Scientist: The target is a cupin domain-containing protein from Comamonadaceae.

Target sequence: METLPTFDEFRTQALARGADEVLERVWAPGTVLELHTHPFDADALVVQGEMWLGEDGRERRLLAGDTFQLPAGKPHTERYGAEGATYWVARRNV

Starting nanobody, numbered sequentially along its chain: QVQLQESGGGLVQPGGSLRLSCAASGSISNIHLMGWYRQDPGKGRELVALIRSNGKTKYAGSVKGRFTISRDNAKNTVYLEMSSLKPEDTAVYYCNAEELIAKYQVAEFWGQGTQVTVSS

Structure prediction before any mutation:
């Protein structure tokens, strides 16, 4: 999408909103993460490829430009498309 | 690529203690975060404890005051000292690590798990 921020813009905005760290995650084709949690809040922007996020027994498809938020302790699953995916993530309460 | 190997699991009586270890090996640059998760059958993996390379720690509420996480940065090894163990602590314990592979890019690794059983 021509309206996506750069990583530096995403990071600057996230830090201004109180993020503790901002990272790029690159996921290989077909990667599957079974049900798990993490101990920090995550606010992410998908920037490349395709993934499915599972919460509360439902999955939703995410493409470049889509966002997702996962509060600390939220059980979820992730699976990645045939070309993988990349997202940028801001973490709080690390 | 980093590999994680857990050890120290086993069978223990309620009130007992165990020490888990997890050593990272392979092509390692900077492991900025290590930790322990545990999993009951049919449930997801949940946090037990995390420790950053600077020593900052985070604990699940259910283990705070009973479990202590520590790490030896020179050995890329993380430890979990578990005391006052309860039957509800029975689970497979998994080691987890995040390696900084570039300034802002991380790779995540999991161990194979070690069984802890607290038997009445």
């Amino acid at each position: 999408m021509e309206t996506l921020p750069t990583f530096d813009e995403f990071r600057t905005q996230a830090l201004a909103r109180g993020a503790d760290e901002v990272l790029e995650r690159v996921w290989a084709p077909g990667t599957v993460l079974e049900l798990h949690t993490h101990p920090f809040d995550a606010d992410a922007l998908v920037v490349q490829g395709e993934m499915w996020l599972g919460e509360d027994g439902r999955e939703r498809r995410l493409l470049a430009g889509d966002t997702f938020q996962l509060p600390a302790g939220k059980p979820h699953t992730e699976r990645y498309g045939a070309e993988g995916a990349t997202y940028w993530v801001a973490r709080r309460n690390v | 690529q980093v590999q994680l190997q857990e050890s120290g699991g086993g069978l223990v009586q309620p009130g007992g203690s165990l020490r888990l270890s997890c050593a990272a090996s392979g092509s390692i640059s900077n492991i900025h975060l290590m930790g322990w998760y545990r999993q009951d059958p049919g449930k997801g993996r949940e946090l037990v404890a995390l420790i950053r390379s600077n020593g900052k720690t985070k604990y699940a509420g259910s283990v705070k005051g009973r479990f202590t996480i520590s790490r030896d940065n020179a050995k890329n090894t993380v430890y979990l000292e578990m005391s006052s163990l309860k039957p509800e602590d029975t689970a497979v314990y998994y080691c987890n690590a995040e390696e900084l592979i570039a300034k802002y890019q991380v790779a995540e690794f999991w161990g194979q798990g070690t069984q802890v059983t607290v038997s009445s």

Colleague: Every structure and outcome here comes from computation rather than measurement.

Scientist: What does Gln105Trp do in the nanobody's CDR3?

Colleague: By the model, this mutant is far less likely to bind than the starting design, our baseline. Gln105 hydrogen-bonds to the target's Glu24 and rests against its Val26, whereas tryptophan leaves no reliable placement for the nanobody. The bulky ring may fit poorly where a flexible polar chain reaches the acid.

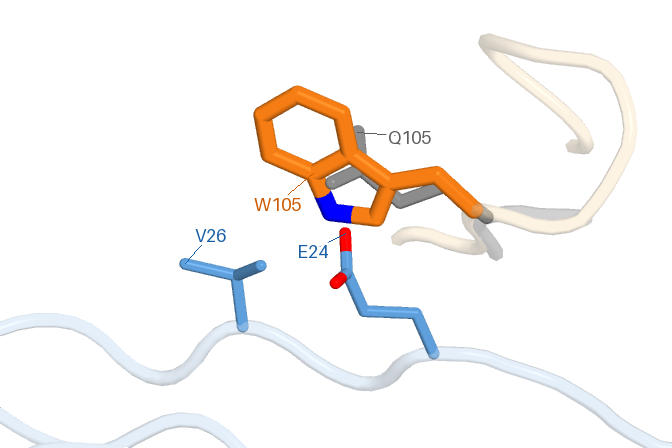
Gln105Trp is shown beside target Glu24 and Val26, with the old side chain gray, the new one orange and target residues blue. Each close-up shows one of several predicted models, with close polar atoms joined by dashes; the description keeps to bonds found in a majority of the models.

Scientist: And Glu98Gln, also in CDR3?

Colleague: Binding becomes much less likely in the prediction. Glu98 forms a salt bridge with target Arg91, and the mutant's position on the target is uncertain. Glutamine has nearly the same shape but is neutral, which suggests that the negative charge is what matters.

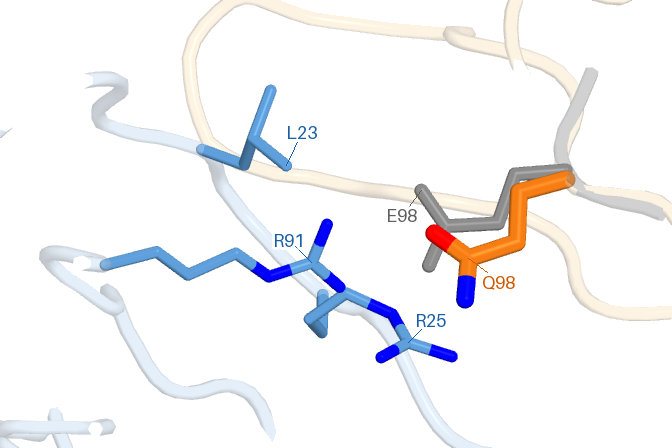
Glu98Gln is overlaid on the baseline's pose, with target Leu23, Arg25 and Arg91.

Scientist: How does Leu50Lys in CDR2 fare?

Colleague: The model makes it far less likely to bind. Leu50 lies against target Pro39, and with lysine no convincing complex emerges. Putting a charge against that nonpolar ring probably costs hydration with little in return.

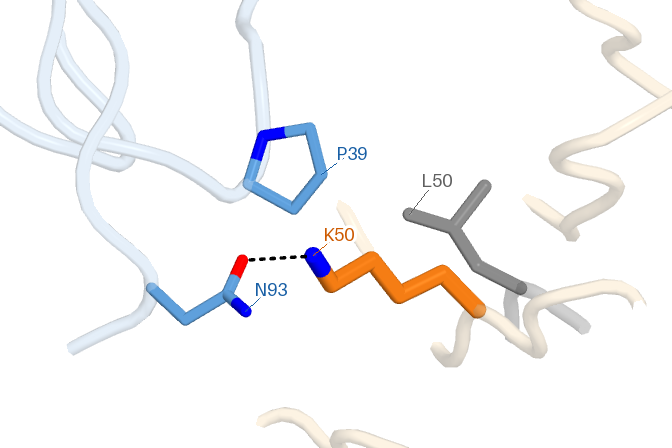
Leu50Lys appears with target Pro39 and Asn93.

Scientist: Back in CDR3, what about Val106Tyr?

Colleague: That mutant is predicted to be less likely to bind. Val106 nestles against target Leu23 and Arg25. Tyrosine keeps the Leu23 contact and adds backbone hydrogen bonds involving target Glu24 and Arg25, but loses the packing against Arg25. The spot seems to suit a compact side chain.

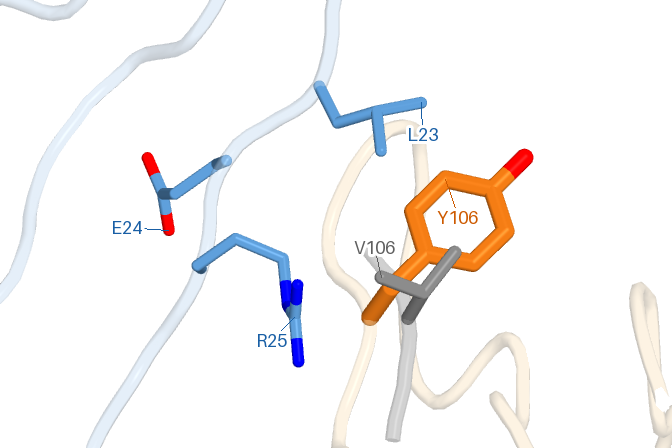
Val106Tyr is drawn with target Leu23, Glu24 and Arg25.

Scientist: And Val106Gln?

Colleague: It too is less likely to bind than the baseline, by the model. Glutamine retains valine's packing and adds hydrogen bonds to target Arg25, Arg91 and the Glu24 backbone, so the contacts alone don't explain the decline. Perhaps valine's branched shape, which favors an extended backbone, suits this target strand better than either replacement.

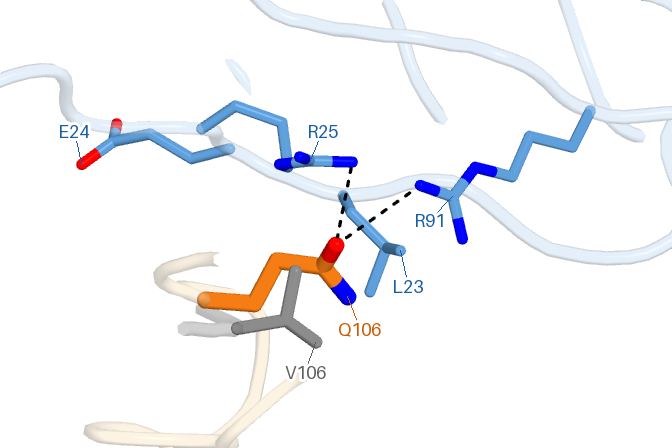
Val106Gln is shown among target Leu23, Glu24, Arg25 and Arg91.

Scientist: What happens with Tyr104Asp in the same loop?

Colleague: The computed likelihood of binding falls. Tyr104 leans on Phe7 and Arg11 in a target helix, while its backbone pairs with that of target Glu24. Aspartate keeps the backbone bond and the Phe7 contact but loses Arg11, despite their opposite charges. It may be too short to cover the patch.

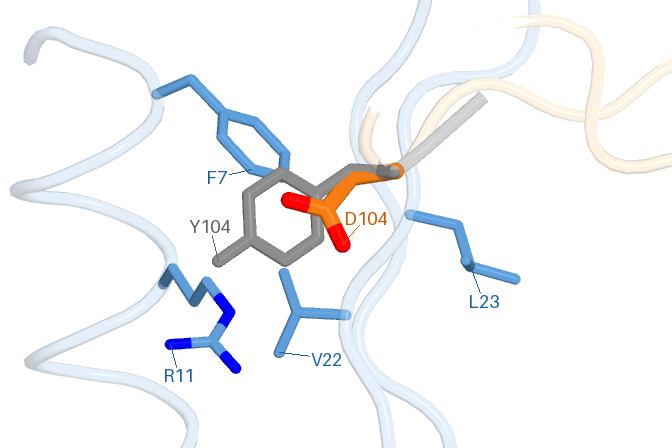
Tyr104Asp appears with target Phe7, Arg11, Val22 and Leu23.

Scientist: How about Lys58Ala in CDR2?

Colleague: This mutant is much less likely to bind, according to the model. Lys58 lies along target Pro39 and hydrogen-bonds to the target backbone at Pro39 and Asn93. Alanine has neither the reach nor the amino group for that, which may be why no dependable docking arrangement is found.

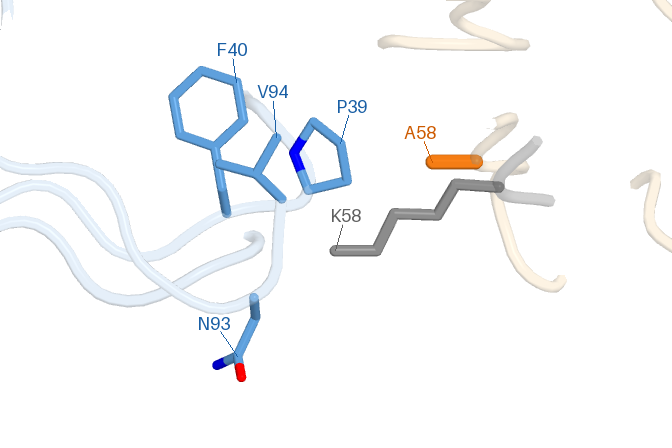
Lys58Ala is drawn beside target Pro39, Phe40, Asn93 and Val94.

Scientist: What does Tyr104Arg do in CDR3?

Colleague: Binding is predicted to be about as likely as before, so tyrosine stays. Arginine preserves the backbone bond and the contact with target Phe7, but gives up target Arg11 to lie against Glu24 and form a salt bridge with it. That gain plausibly offsets the loss.

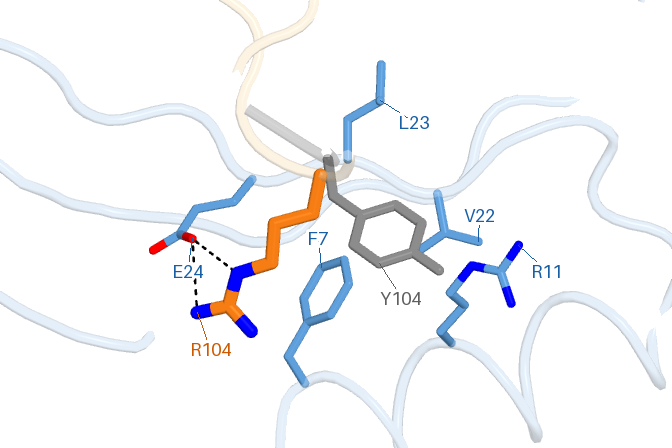
Tyr104Arg is shown with target residues including Phe7, Arg11 and Glu24.

Scientist: And next door, Gln105Arg?

Colleague: The model finds this mutant more likely to bind, and it becomes the baseline. The hydrogen bond to target Glu24 turns into a salt bridge, and the contact with target Val26 survives. Unlike tryptophan, arginine offers a flexible stem and a positive tip, apparently matching both neighbors.

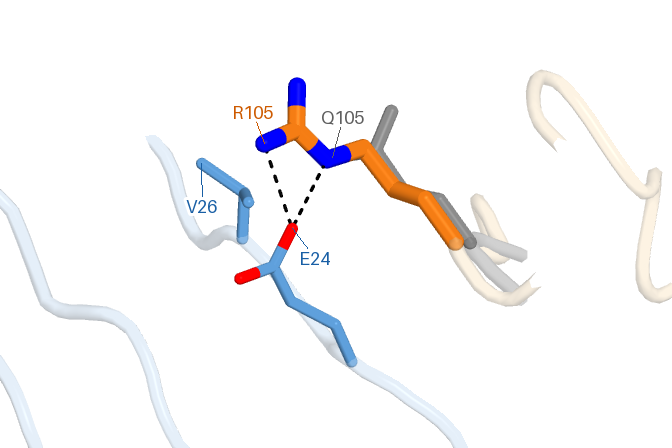
Gln105Arg appears beside target Glu24 and Val26.

Scientist: With Arg105 in place, what does Glu108Ser do in CDR3?

Colleague: It leaves the modelled chance of binding essentially unchanged, and Glu108 is retained. A salt bridge with target Arg25 gives way to a hydrogen bond with the same residue. A neutral polar partner seems sufficient here, in contrast to nanobody position 98.

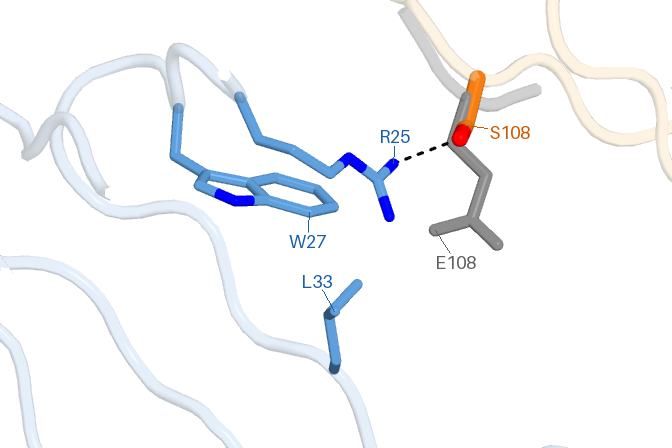
Glu108Ser is drawn with target Arg25, Trp27 and Leu33.

Scientist: What about Tyr104Leu?

Colleague: By the model, it is less likely to bind. Leucine still touches target Phe7 and Arg11 and keeps the backbone bond to Glu24, and the nanobody's Arg105 gains packing against that glutamate. The contacts give no clear cause, though a branched side chain may cover the helix less well than a flat ring.

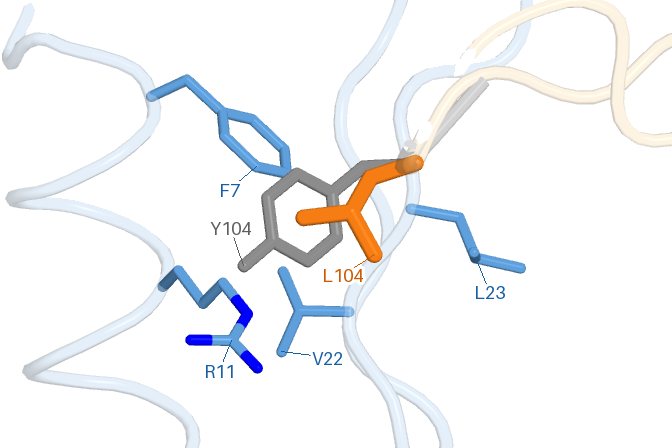
Tyr104Leu is shown near target Phe7, Arg11, Val22 and Leu23.

Scientist: How does Glu99Val, also in CDR3, turn out?

Colleague: Binding is more likely in the prediction, so Val99 joins Arg105 in the baseline. Neither glutamate nor valine makes a lasting contact with the target here, but His32 in the nanobody's CDR1 gains a hydrogen bond to target Glu21. The effect looks indirect, perhaps through a change in loop shape or local charge.

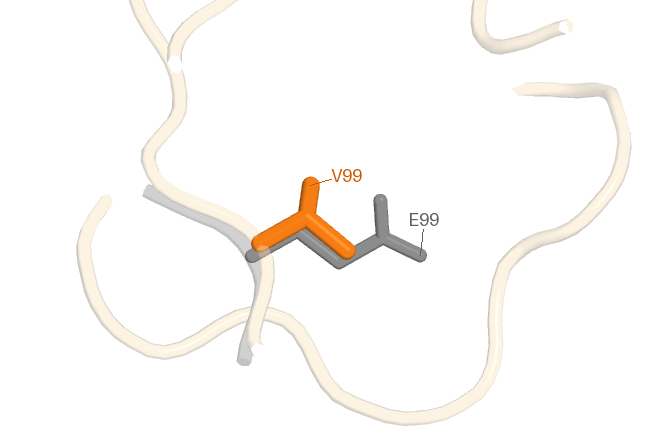
Glu99Val is shown with no target residue near enough to draw.

Scientist: And Glu108Asp?

Colleague: The model rates it about equally likely to bind, and the baseline stands. In this baseline, Glu108 both pairs with target Arg25 and rests on target Trp27. The shorter aspartate keeps the salt bridge and loses the Trp27 contact, which therefore seems to contribute little.

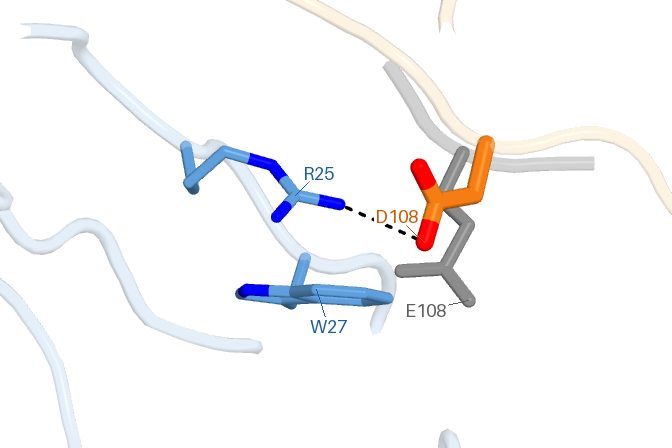
Glu108Asp appears with target Arg25 and Trp27.

Scientist: Over in CDR2, what does Lys56Arg do?

Colleague: It is neither clearly more nor less likely to bind, by the model, so lysine remains. Lys56 hydrogen-bonds to the backbone of target Val94, while arginine only grazes that residue. This bond at the end of the target chain may be dispensable.

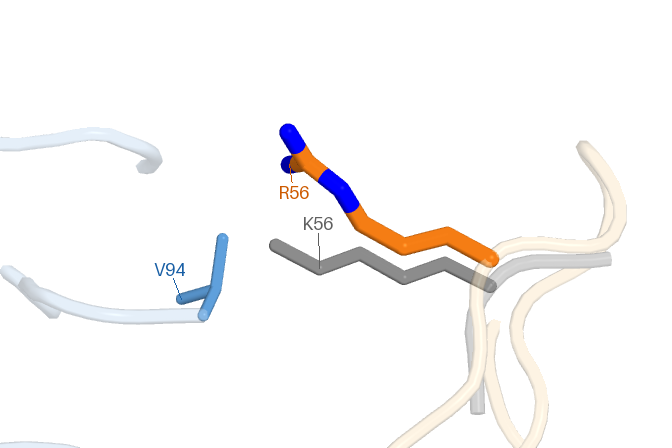
Lys56Arg is drawn beside target Val94.

Scientist: What about Tyr104Phe in CDR3?

Colleague: The predicted likelihood of binding holds steady, and the substitution is not carried forward. Phenylalanine reproduces tyrosine's contacts with target Phe7, Arg11 and the Glu24 backbone. In this baseline, the ring appears to matter more than its hydroxyl.

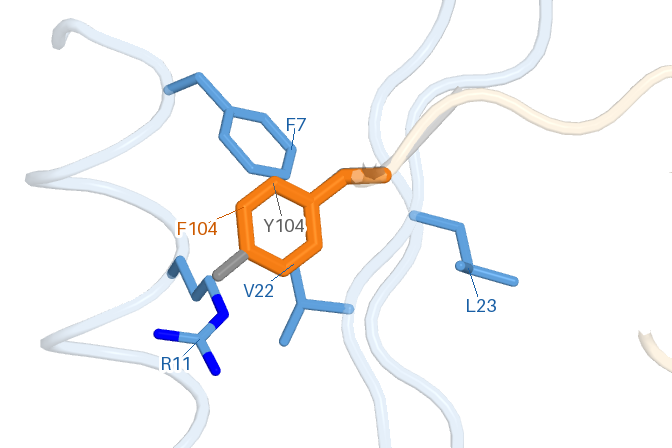
Tyr104Phe is shown with target Phe7, Arg11, Val22 and Leu23.

Scientist: And Ala107Gln, further along that loop?

Colleague: This mutant is more likely to bind, according to the model, and becomes the baseline. Alanine has no persistent target contact, and glutamine merely brushes target Val26. However, the nanobody's Tyr104 gains a hydrogen bond to target Arg11, and its Val106 now pairs backbone to backbone with Val26. Glutamine may help CDR3 line up along the target strand.

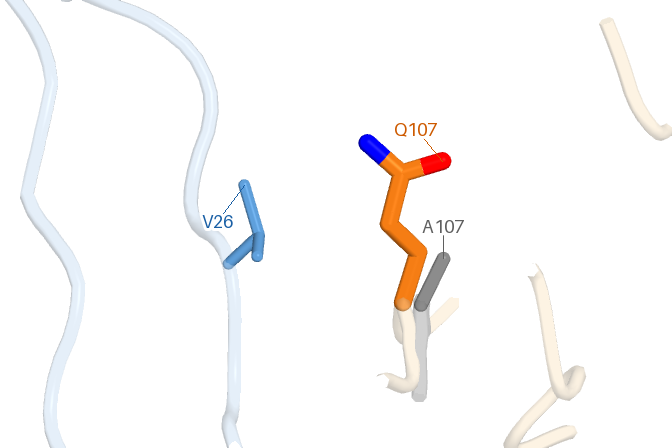
Ala107Gln appears beside target Val26.

Scientist: Which design comes out best overall?

Colleague: The one carrying Glu99Val, Gln105Arg and Ala107Gln, which the model finds far more likely to bind than the starting nanobody. Its interface is predicted with confidence.

Final sequence: QVQLQESGGGLVQPGGSLRLSCAASGSISNIHLMGWYRQDPGKGRELVALIRSNGKTKYAGSVKGRFTISRDNAKNTVYLEMSSLKPEDTAVYYCNAEVLIAKYRVQEFWGQGTQVTVSS

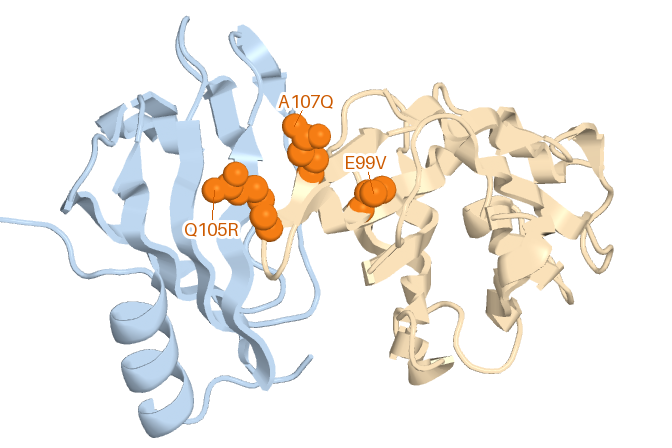
The whole final complex is shown with the target pale blue, the nanobody pale orange and the side chains that differ from the start as orange spheres.

Scientist: So what does this target want from a binder?

Colleague: The predictions favor a CDR3 that pairs its backbone with the target strand at Glu24 and Val26. On the nanobody, that goes with a compact valine at 106, arginine at 105 to meet target Glu24, and an aromatic ring at 104 against target Phe7 and Arg11, although arginine at 104 does about as well in the starting design. Valine at 99 and glutamine at 107 seem to help indirectly, so positions with little target contact deserve attention too.

They also favor an acid at nanobody position 98, which bridges to target Arg25 and Arg91 in the final complex. Around target Pro39, the nanobody supplies nonpolar Leu50 and the long hydrogen-bond donor Lys58. Its Arg45, Leu47 and Arg52 also contact the target, as does His32, but no substitution tests them. Positions 56 and 108 tolerate the replacements tried.

The changes to avoid most, by the model, are neutralizing the nanobody's Glu98, putting lysine at 50, trimming Lys58 to alanine and placing tryptophan at 105. Aspartate or leucine at 104 and tyrosine or glutamine at 106 are also disfavored, even where they add hydrogen bonds.